Antibody variants against an archaeal PadR domain

This site posed a mixed chemical problem: aromatic side chains on helices lay beside a glycine-rich hairpin bearing both positive and negative charges. The target was an archaeal transcription regulator PadR N-terminal domain-containing protein, and the binder an antibody Fv.

Target: MVKNHLDLIILRLLKSKPRWGYEVNLEIRDRFKVYLSAGTLYPLLHSMEEKGYLQAVWEAEGGRGRKVYRITPRGEEFLTAGARAAEEFLRRIQYEAEIGPFQQKHV

Starting design: VH: QVQLVQSGAEVKKPGASVKVSCKASGYTFTSYRMNWVRQAPGQGLEWMGEIFPEIGPPYYDEKFQGRVTMTRDTSISTAYMELSRLRSDDTAVYYCARGENKKKPTDDYWGQGTTVTVSS VL: DIQMTQSPSFLSASVGDRVTITCRASQSIQNFLAWYQQKPEKAPKRLIYKASNLDSGVPSRFSGSGSGTEFTLTISSLQPEDFATYYCQQLNDLPITFGQGTKLEIK

A model of the two together, with the target as the first chain:
């Protein structure tokens, strides 16, 4: 379930603030109890950058670099569309339950 | 004066686990990353992973994923690295090393190393 | 993963010689490269951070240069105490990676 929506989850996290890949992985683990390997997360971030959903800026942290990601306007559009699609899907499922073979009151 | 003091040498059989400790002193432990690096006899340096003591969750190199656990106890300023399902090719010296903080380049500090020998 | 390749793997030189060791990254690491010296049975000691900055207490005969994918460590006048193995380390991206090392032997 979480893995099927990783791109939307990442965009939601980046909408709240810019984050580097380590922070993204931590937030996914803390909020969803899902561990992502570097071999899973970083290729996904790269792919999303190529698609224009997020943009990276390099920061210096002492003698170390880190790539900080932020959501782009195109990424925000994709996130909004994905949220609407999820809402519509849930509403459709609930509507079908109300009109199924037996009438069941919606609460 | 900053010090990183590691636990003593260990001899293990294949399939066992080892937990190496790294006690930090002379600086604010929670403000810096801690790195773990190993070196097999006659071989180069191999980065294993890092932990932020304040934040907690570590980042592991993929080749150790599923076998390594890096933890810390901030009350005693100590970092730990545990490696499970040991194999003979895990025989190495294991180092802790203080990593970068947020703003300025940090000075370089390493533990003295912990020799782990895995033999049948 | 970013691969770091050092050359040469072994180097023999006389006291007073100028020695150059090179390090190539498989992709740009900007200037986030460190050089380490390691003597037998000792922990590594960092000499250079951010490609060209000399660590405190390191003799001025050591210098670093380069950016992007090509880096050099230079010892301007080799001393007997410089007998050691030298490693480069990239700190641009996770996982952090080391070069394979250059063993410097004094004739």
């Amino acid at each position: 379930m979480v893995k099927n929506h990783l791109d939307l989850i990442i965009l939601r996290l980046l909408k709240s603030k810019p984050r580097w890949g380590y922070e993204v992985n931590l937030e996914i683990r803390d909020r969803f109890k899902v561990y992502l390997s570097a071999g899973t997360l970083y290729p996904l971030l790269h792919s999303m950058e190529e698609k224009g959903y997020l943009q990276a800026v390099w920061e210096a942290e002492g003698g170390r670099g880190r790539k900080v990601y932020r959501i782009t306007p195109r990424g925000e559009e994709f996130l909004t569309a994905g949220a609407r699609a999820a809402e519509e899907f849930l509403r459709r499922i609930q509507y079908e339950a109300e009109i199924g073979p037996f009438q069941q009151k919606h609460v | 004066q900053v010090q990183l003091v590691q636990s003593g040498a260990e001899v293990k059989k294949p399939g066992a686990s080892v937990k190496v400790s790294c006690k930090a002193s002379g600086y604010t432990f929670t403000s810096y990353r801690m790195n773990w690096v190993r070196q097999a006899p006659g071989q180069g340096l191999e980065w294993m992973g890092e932990i932020f003591p304040e934040i907690g969750p570590p980042y592991y190199d993929e080749k150790f994923q599923g076998r390594v656990t890096m933890t810390r106890d901030t009350s005693i300023s100590t970092a730990y690295m545990e490696l499970s399902r040991l194999r003979s090719d895990d025989t190495a010296v294991y180092y802790c090393a203080r990593g970068e903080n947020k703003k300025k380049p940090t000075d370089d500090y390493w533990g003295q190393g912990t020799t782990v020998t895995v033999s049948s | 993963d970013i691969q770091m390749t050092q050359s040469p793997s072994f180097l023999s030189a006389s006291v007073g010689d100028r020695v150059t060791i090179t390090c190539r990254a498989s992709q740009s690491i900007q200037n986030f490269l460190a050089w380490y010296q390691q003597k037998p049975e000792k922990a590594p000691k960092r000499l250079i951070y951010k490609a060209s900055n000399l660590d405190s207490g390191v003799p001025s005969r050591f210098s670093g240069s380069g950016s992007g994918t090509e880096f050099t460590l230079t010892i301007s006048s080799l001393q007997p105490e410089d007998f050691a193995t030298y490693y480069c380390q990239q700190l641009n991206d996770l996982p952090i990676t080391f070069g394979q090392g250059t063993k410097l032997e004094i004739k």

All structures and binding effects were a prediction model's estimates, not measurements. Numbering runs sequentially along each chain; binder residues are marked VH or VL, and unmarked residues are the target's. Each step edited the reference, the best design so far.

Step 1. Leucine in place of both VH Pro57 and VL Asn92, with tyrosine in place of VL Leu94, greatly improved predicted binding. VH Leu57 reached Tyr22, where proline had made no lasting contact, and VL Leu92 stayed against Trp58. VL Tyr94 lay against Tyr42 and Arg64, which leucine had only grazed. Together they probably buried more surface, and this became the reference.

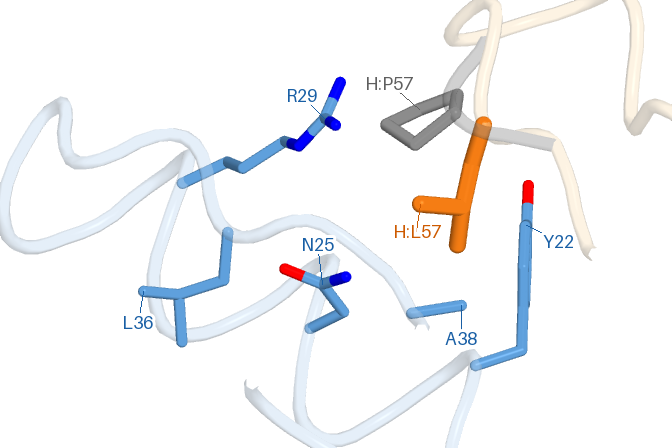
Leucine (orange) in place of VH Pro57 (gray, overlaid on the new pose), with target Tyr22, Asn25 and Ala38 in blue. These views use one predicted model apiece and draw its polar contacts as dashes; only those that persist from model to model count as bonds in the text.

Step 2. Leucine in place of VH Phe52 and valine in place of VL Phe32 were predicted to be very damaging. The rings had covered Trp20 and Tyr22, and the hairpin from Ala60 to Gly65, respectively. Smaller side chains plausibly covered less, though no reliable complex emerged.

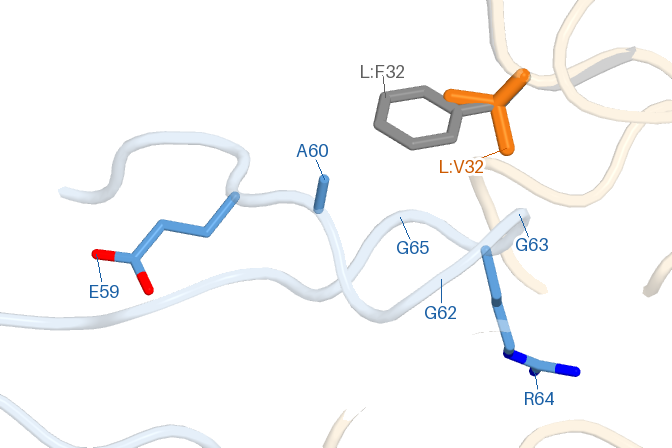
Valine in place of VL Phe32, overlaid on the earlier pose near Ala60 and Arg64.

Step 3. With tyrosine in place of both VH Glu50 and VH Pro105, and asparagine in place of VH Leu57, the modelled interaction got much weaker. The edits removed a salt bridge to Arg64 and the nonpolar partners of Gly62 and Tyr22. The new geometry was uncertain.

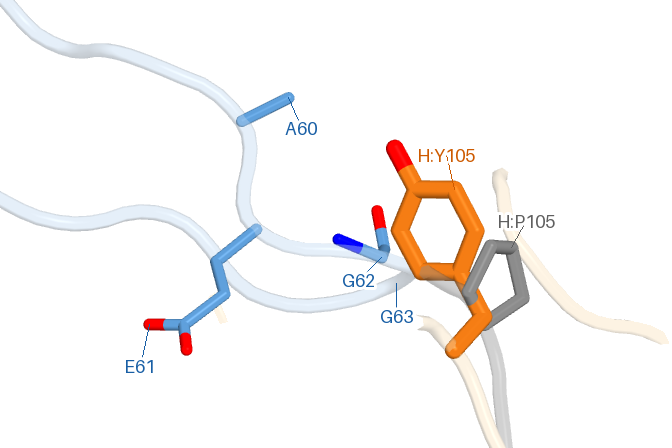
Tyrosine in place of VH Pro105, overlaid on the earlier pose near Gly62.

Step 4. Glutamate in place of VH Arg33, methionine in place of VH Leu57 and histidine in place of VH Lys103 were predicted to be advantageous. The arginine had paired with Glu61 but sat near Arg64; glutamate bridged both Arg64 and Arg66, apparently a better charge match. Methionine kept Tyr22 and added Asn25 and Ala38, while histidine lost lysine's faint touch on Glu61. All three entered the reference, their separate contributions unknown.

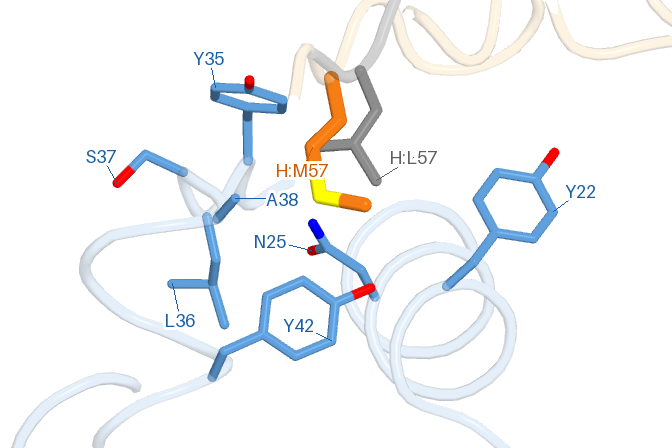
Methionine in place of VH Leu57, with Tyr22, Asn25 and Ala38.

Step 5. Threonine in place of VH Gly56, glutamate in place of VH Lys104 and methionine in place of VL Phe32 sharply reduced predicted binding. The first two positions had merely brushed Tyr35 and Gly62, whereas the ring had rested on the hairpin. Without a dependable pose, the cause stayed open.

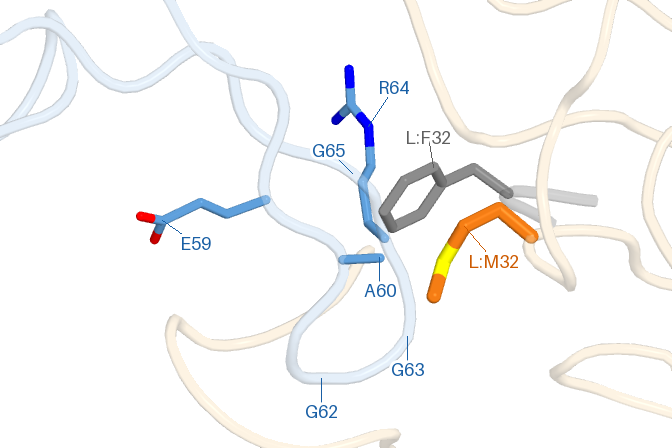
Methionine in place of VL Phe32, with Ala60, Arg64 and Gly65.

Step 6. Leucine in place of VH Phe52 and serine in place of VH Pro105 were expected to hurt. Leucine held Tyr22 but lost Trp20. Serine traded proline's contact with Gly62 for a hydrogen bond to the Gly63 backbone, perhaps too little to offset the lost aromatic packing.

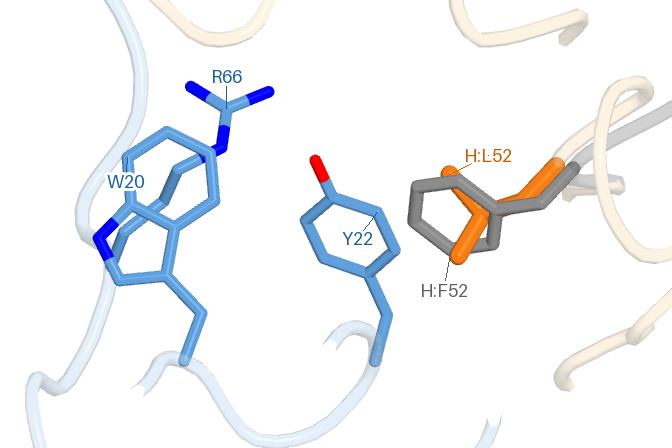
Leucine in place of VH Phe52, with Trp20 and Tyr22.

Step 7. Leucine in place of VH Phe52, isoleucine in place of VH Glu54 and tryptophan in place of VL Lys50 made the modelled interaction far weaker. The ring against Trp20 and the salt bridge to Arg29 were removed, and tryptophan may have crowded lysine's neighbours, Gly62 and Gly63. The binder could not be placed confidently.

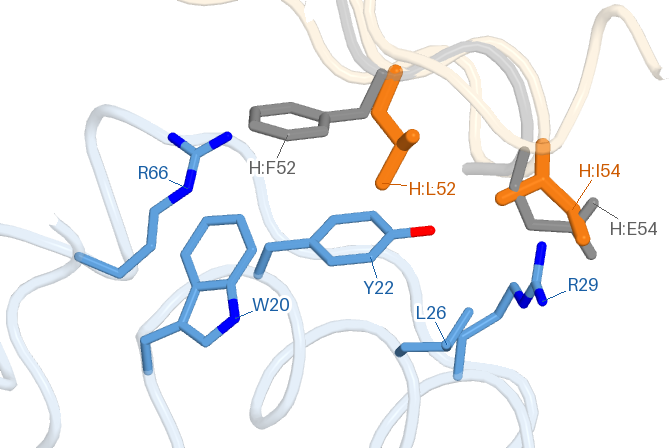
Leucine and isoleucine in place of VH Phe52 and VH Glu54, overlaid on the earlier pose near Trp20 and Arg29.

Step 8. With threonine in place of VH Pro105, serine in place of VL Phe32 and valine in place of VL Leu92, predicted binding fell steeply. The original residues had covered the hairpin from Trp58 to Gly65. Smaller or more polar replacements presumably fitted less closely, but their contacts remained unresolved.

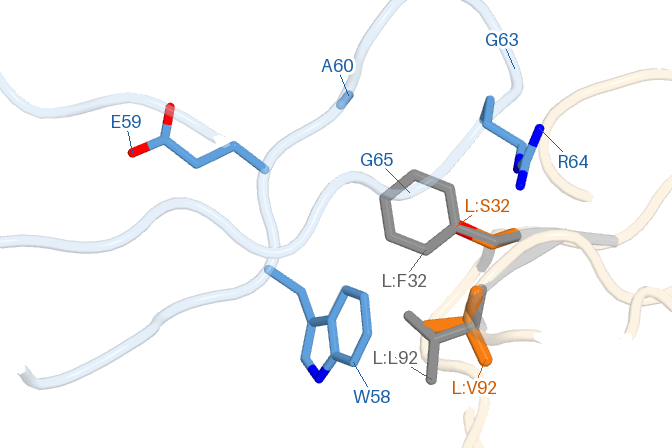
Serine and valine in place of VL Phe32 and VL Leu92, overlaid on the earlier pose near Trp58 and Arg64.

Step 9. Tryptophan in place of VH Met57 and lysine in place of VH His103 improved predicted binding. Tryptophan kept methionine's partners, added Gly21, Tyr35, Ser37, Leu41 and Tyr42, and hydrogen-bonded to the Leu36 backbone. Its broad ring and NH donor seemed suited to this patch. Neither residue at VH 103 made steady contact, though the edits were not tested separately. Both joined the reference.

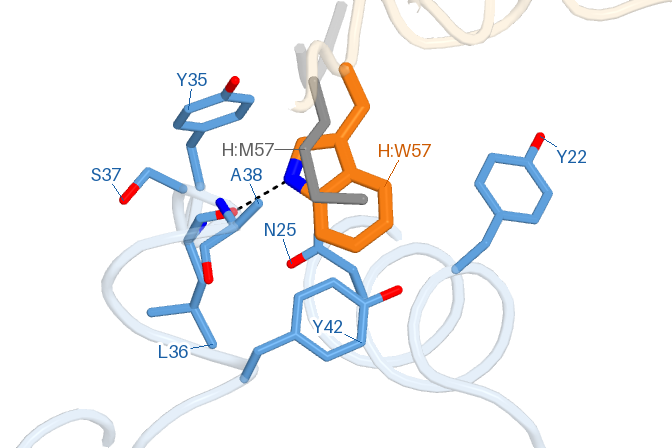
Tryptophan in place of VH Met57, with Tyr22, Leu36 and Tyr42.

Step 10. Aspartate in place of VH Ile55, tryptophan in place of VL Phe32 and leucine in place of VL Asp93 were expected to hurt badly. Isoleucine had nestled against Tyr22, Leu26 and Arg29, and VL Asp93 against Trp58. A charge beside Leu26 or a bulkier ring on the hairpin may have fitted poorly; no trustworthy pose settled the question.

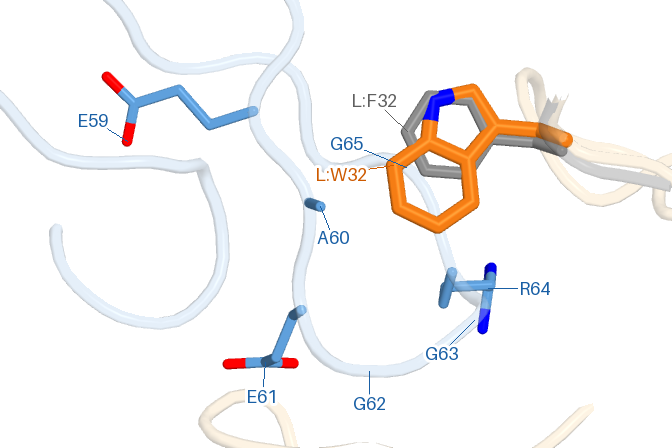
Tryptophan in place of VL Phe32, overlaid on the earlier pose near Ala60 and Gly63.

Step 11. Tyrosine in place of VH Glu33, valine in place of VH Ile55 and asparagine in place of VH Lys102 greatly reduced predicted binding. The edits removed the charge bridging Arg64 and Arg66, shortened the side chain on Leu26 and neutralized a neighbour of Glu61. The resulting complex was too uncertain to interpret.

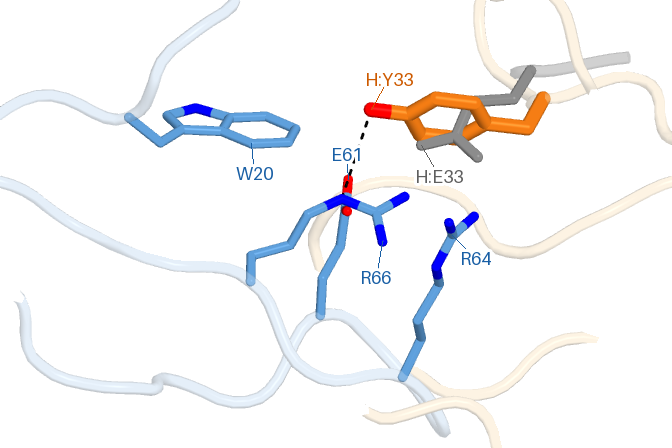
Tyrosine in place of VH Glu33, with Glu61, Arg64 and Arg66.

Step 12. With valine in place of VH Trp57, isoleucine in place of VH Tyr59 and serine in place of VL Lys50, the modelled interaction got weaker. Valine retained only Tyr35, isoleucine kept Tyr42 but lost Ala38, and serine only skimmed Gly63. All three shorter side chains covered less of the target.

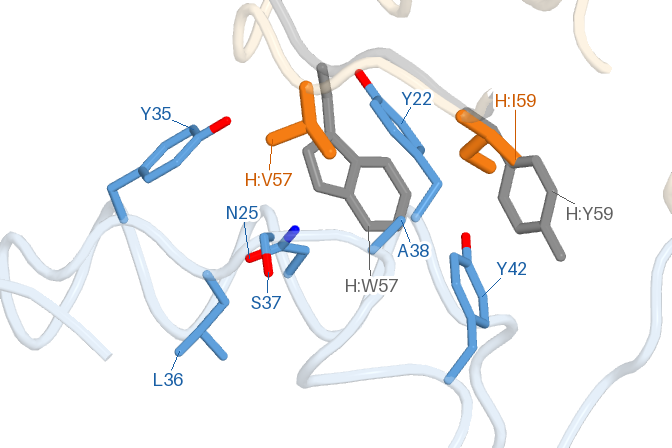
Valine and isoleucine in place of VH Trp57 and VH Tyr59, with Tyr35, Ala38 and Tyr42.

Step 13. Glutamate in place of VH Phe52 and leucine in place of VL Phe32 were predicted to be highly damaging. Glutamate kept Tyr22 but lost Trp20, and leucine stayed on the hairpin but lost Gly65. Flat rings probably matched both surfaces better.

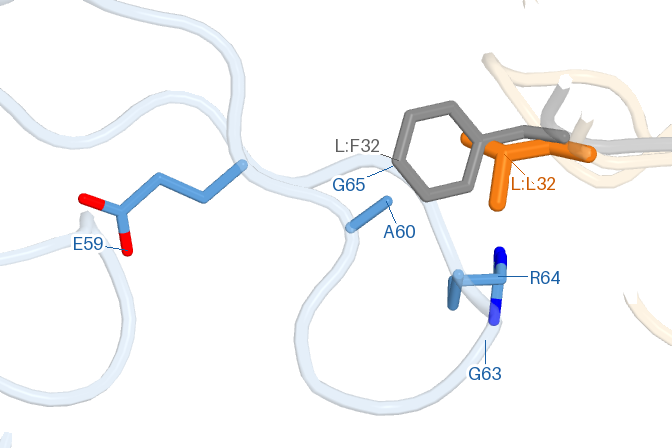
Leucine in place of VL Phe32, with Ala60, Arg64 and Gly65.

Step 14. Threonine in place of VH Asn101 and glycine in place of VH Lys102 reduced predicted binding. Threonine grazed Arg66 instead of Glu61, and glycine gave up lysine's contact with Glu61, possibly loosening the binder's loop too. New hydrogen bonds from VL Lys50 to the hairpin backbone apparently did not compensate.

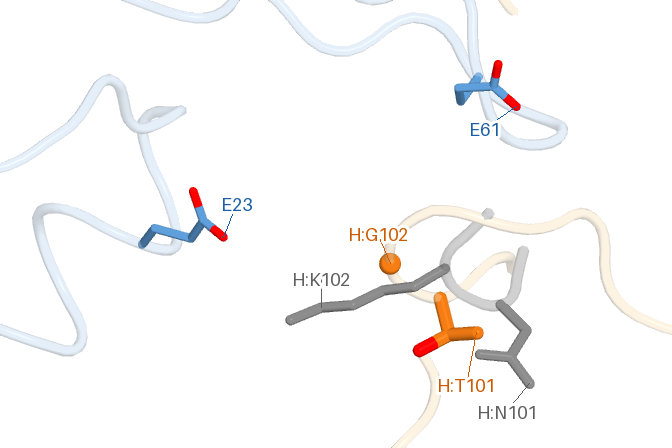
Threonine and glycine in place of VH Asn101 and VH Lys102, with Glu23 and Glu61.

Step 15. Tyrosine in place of VH Trp57, phenylalanine in place of VH Tyr59 and leucine in place of VL Phe32 left the modelled interaction much weaker. Tyrosine reached only Ala38 and Tyr42, without the Leu36 hydrogen bond. Phenylalanine lost Ala38, and leucine again lost Gly65, so contact thinned on both patches.

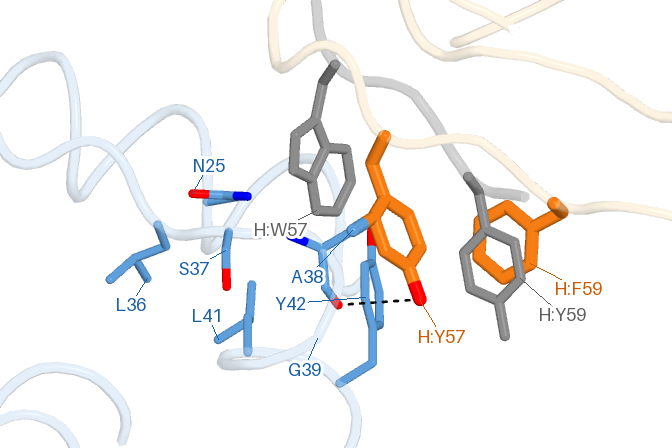
Tyrosine and phenylalanine in place of VH Trp57 and VH Tyr59, with Leu36, Ala38 and Tyr42.

Step 16. Phenylalanine in place of VH Trp57 and threonine in place of VH Asn101 were expected to hurt severely. Phenylalanine kept Tyr22, Ser37, Ala38 and Tyr42 but, being smaller and lacking a donor, missed tryptophan's other partners, including Leu36. VH 101, previously just touching Glu61, gained a backbone hydrogen bond to Arg66.

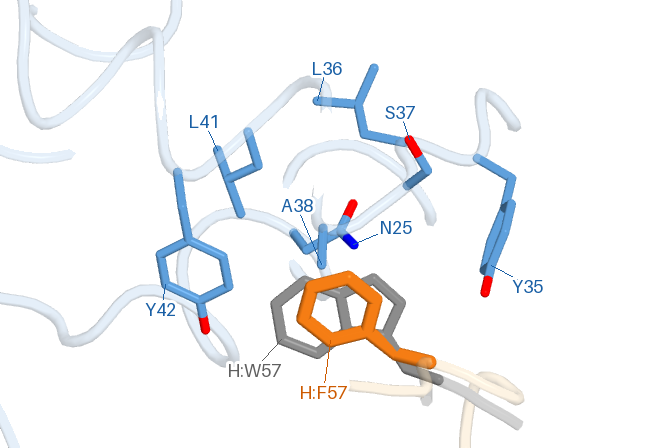
Phenylalanine in place of VH Trp57, with Leu36, Ala38 and Tyr42.

Step 17. With arginine in place of both VH Gly56 and VL Tyr94, predicted binding was greatly reduced. VH Arg56 turned a faint contact with Tyr35 into a backbone hydrogen bond. VL Arg94 stayed on Tyr42 and hydrogen-bonded to it, but sat near Arg64, suggesting repulsion. Elsewhere, VH Glu54 lost its hydrogen bond to Tyr22.

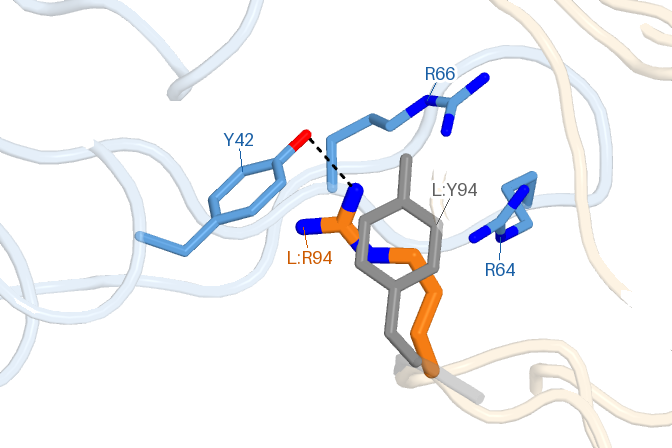
Arginine in place of VL Tyr94, with Tyr42, Arg64 and Arg66.

Step 18. Tyrosine in place of VH Trp57 and glutamine in place of VL Leu91 were predicted to be strongly damaging. Leucine had lain against Arg64, its backbone bonded to that of Gly65. Added polarity there and a smaller ring at VH 57 may both have cost packing, though no convincing pose emerged.

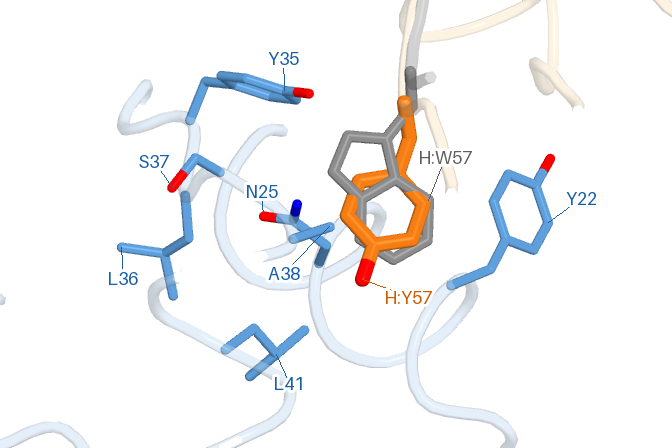
Tyrosine in place of VH Trp57, with Tyr22, Leu36 and Leu41.

The best design came from step 9 and combined the surviving edits of steps 1, 4 and 9. Its interface was confidently modelled, and its predicted binding far exceeded the start's.

Final design: VH: QVQLVQSGAEVKKPGASVKVSCKASGYTFTSYEMNWVRQAPGQGLEWMGEIFPEIGWPYYDEKFQGRVTMTRDTSISTAYMELSRLRSDDTAVYYCARGENKKKPTDDYWGQGTTVTVSS VL: DIQMTQSPSFLSASVGDRVTITCRASQSIQNFLAWYQQKPEKAPKRLIYKASNLDSGVPSRFSGSGSGTEFTLTISSLQPEDFATYYCQQLLDYPITFGQGTKLEIK

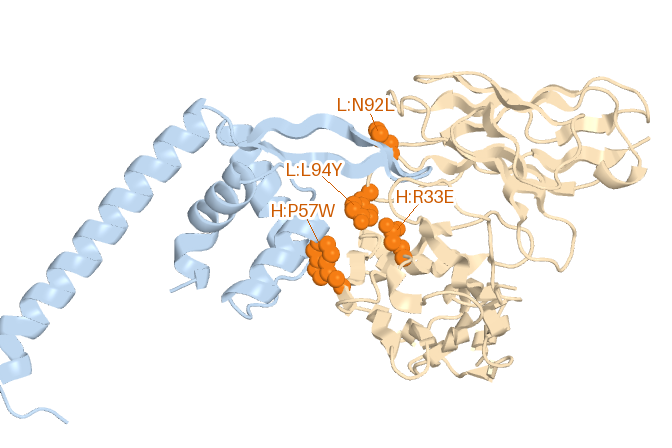
The final complex, with the target pale blue, the binder pale orange and side chains differing from the start as orange spheres.

On the helical patch, the predictions favored broad nonpolar side chains: tryptophan at VH 57, whose NH could reach the Leu36 backbone, supported by VH Phe52, VH Ile55, VH Tyr59 and VL Tyr94. On the hairpin, they favored phenylalanine at VL 32, leucines at VL 91 and VL 92, glutamates at VH 33 and VH 50 facing the target's arginines, and lysine at VH 102 beside Glu61. They argued against shrinking these aromatic residues, replacing VL Phe32 even with a larger ring, or putting positive charge near Arg64. Because every step combined edits, each single-position preference remained an inference.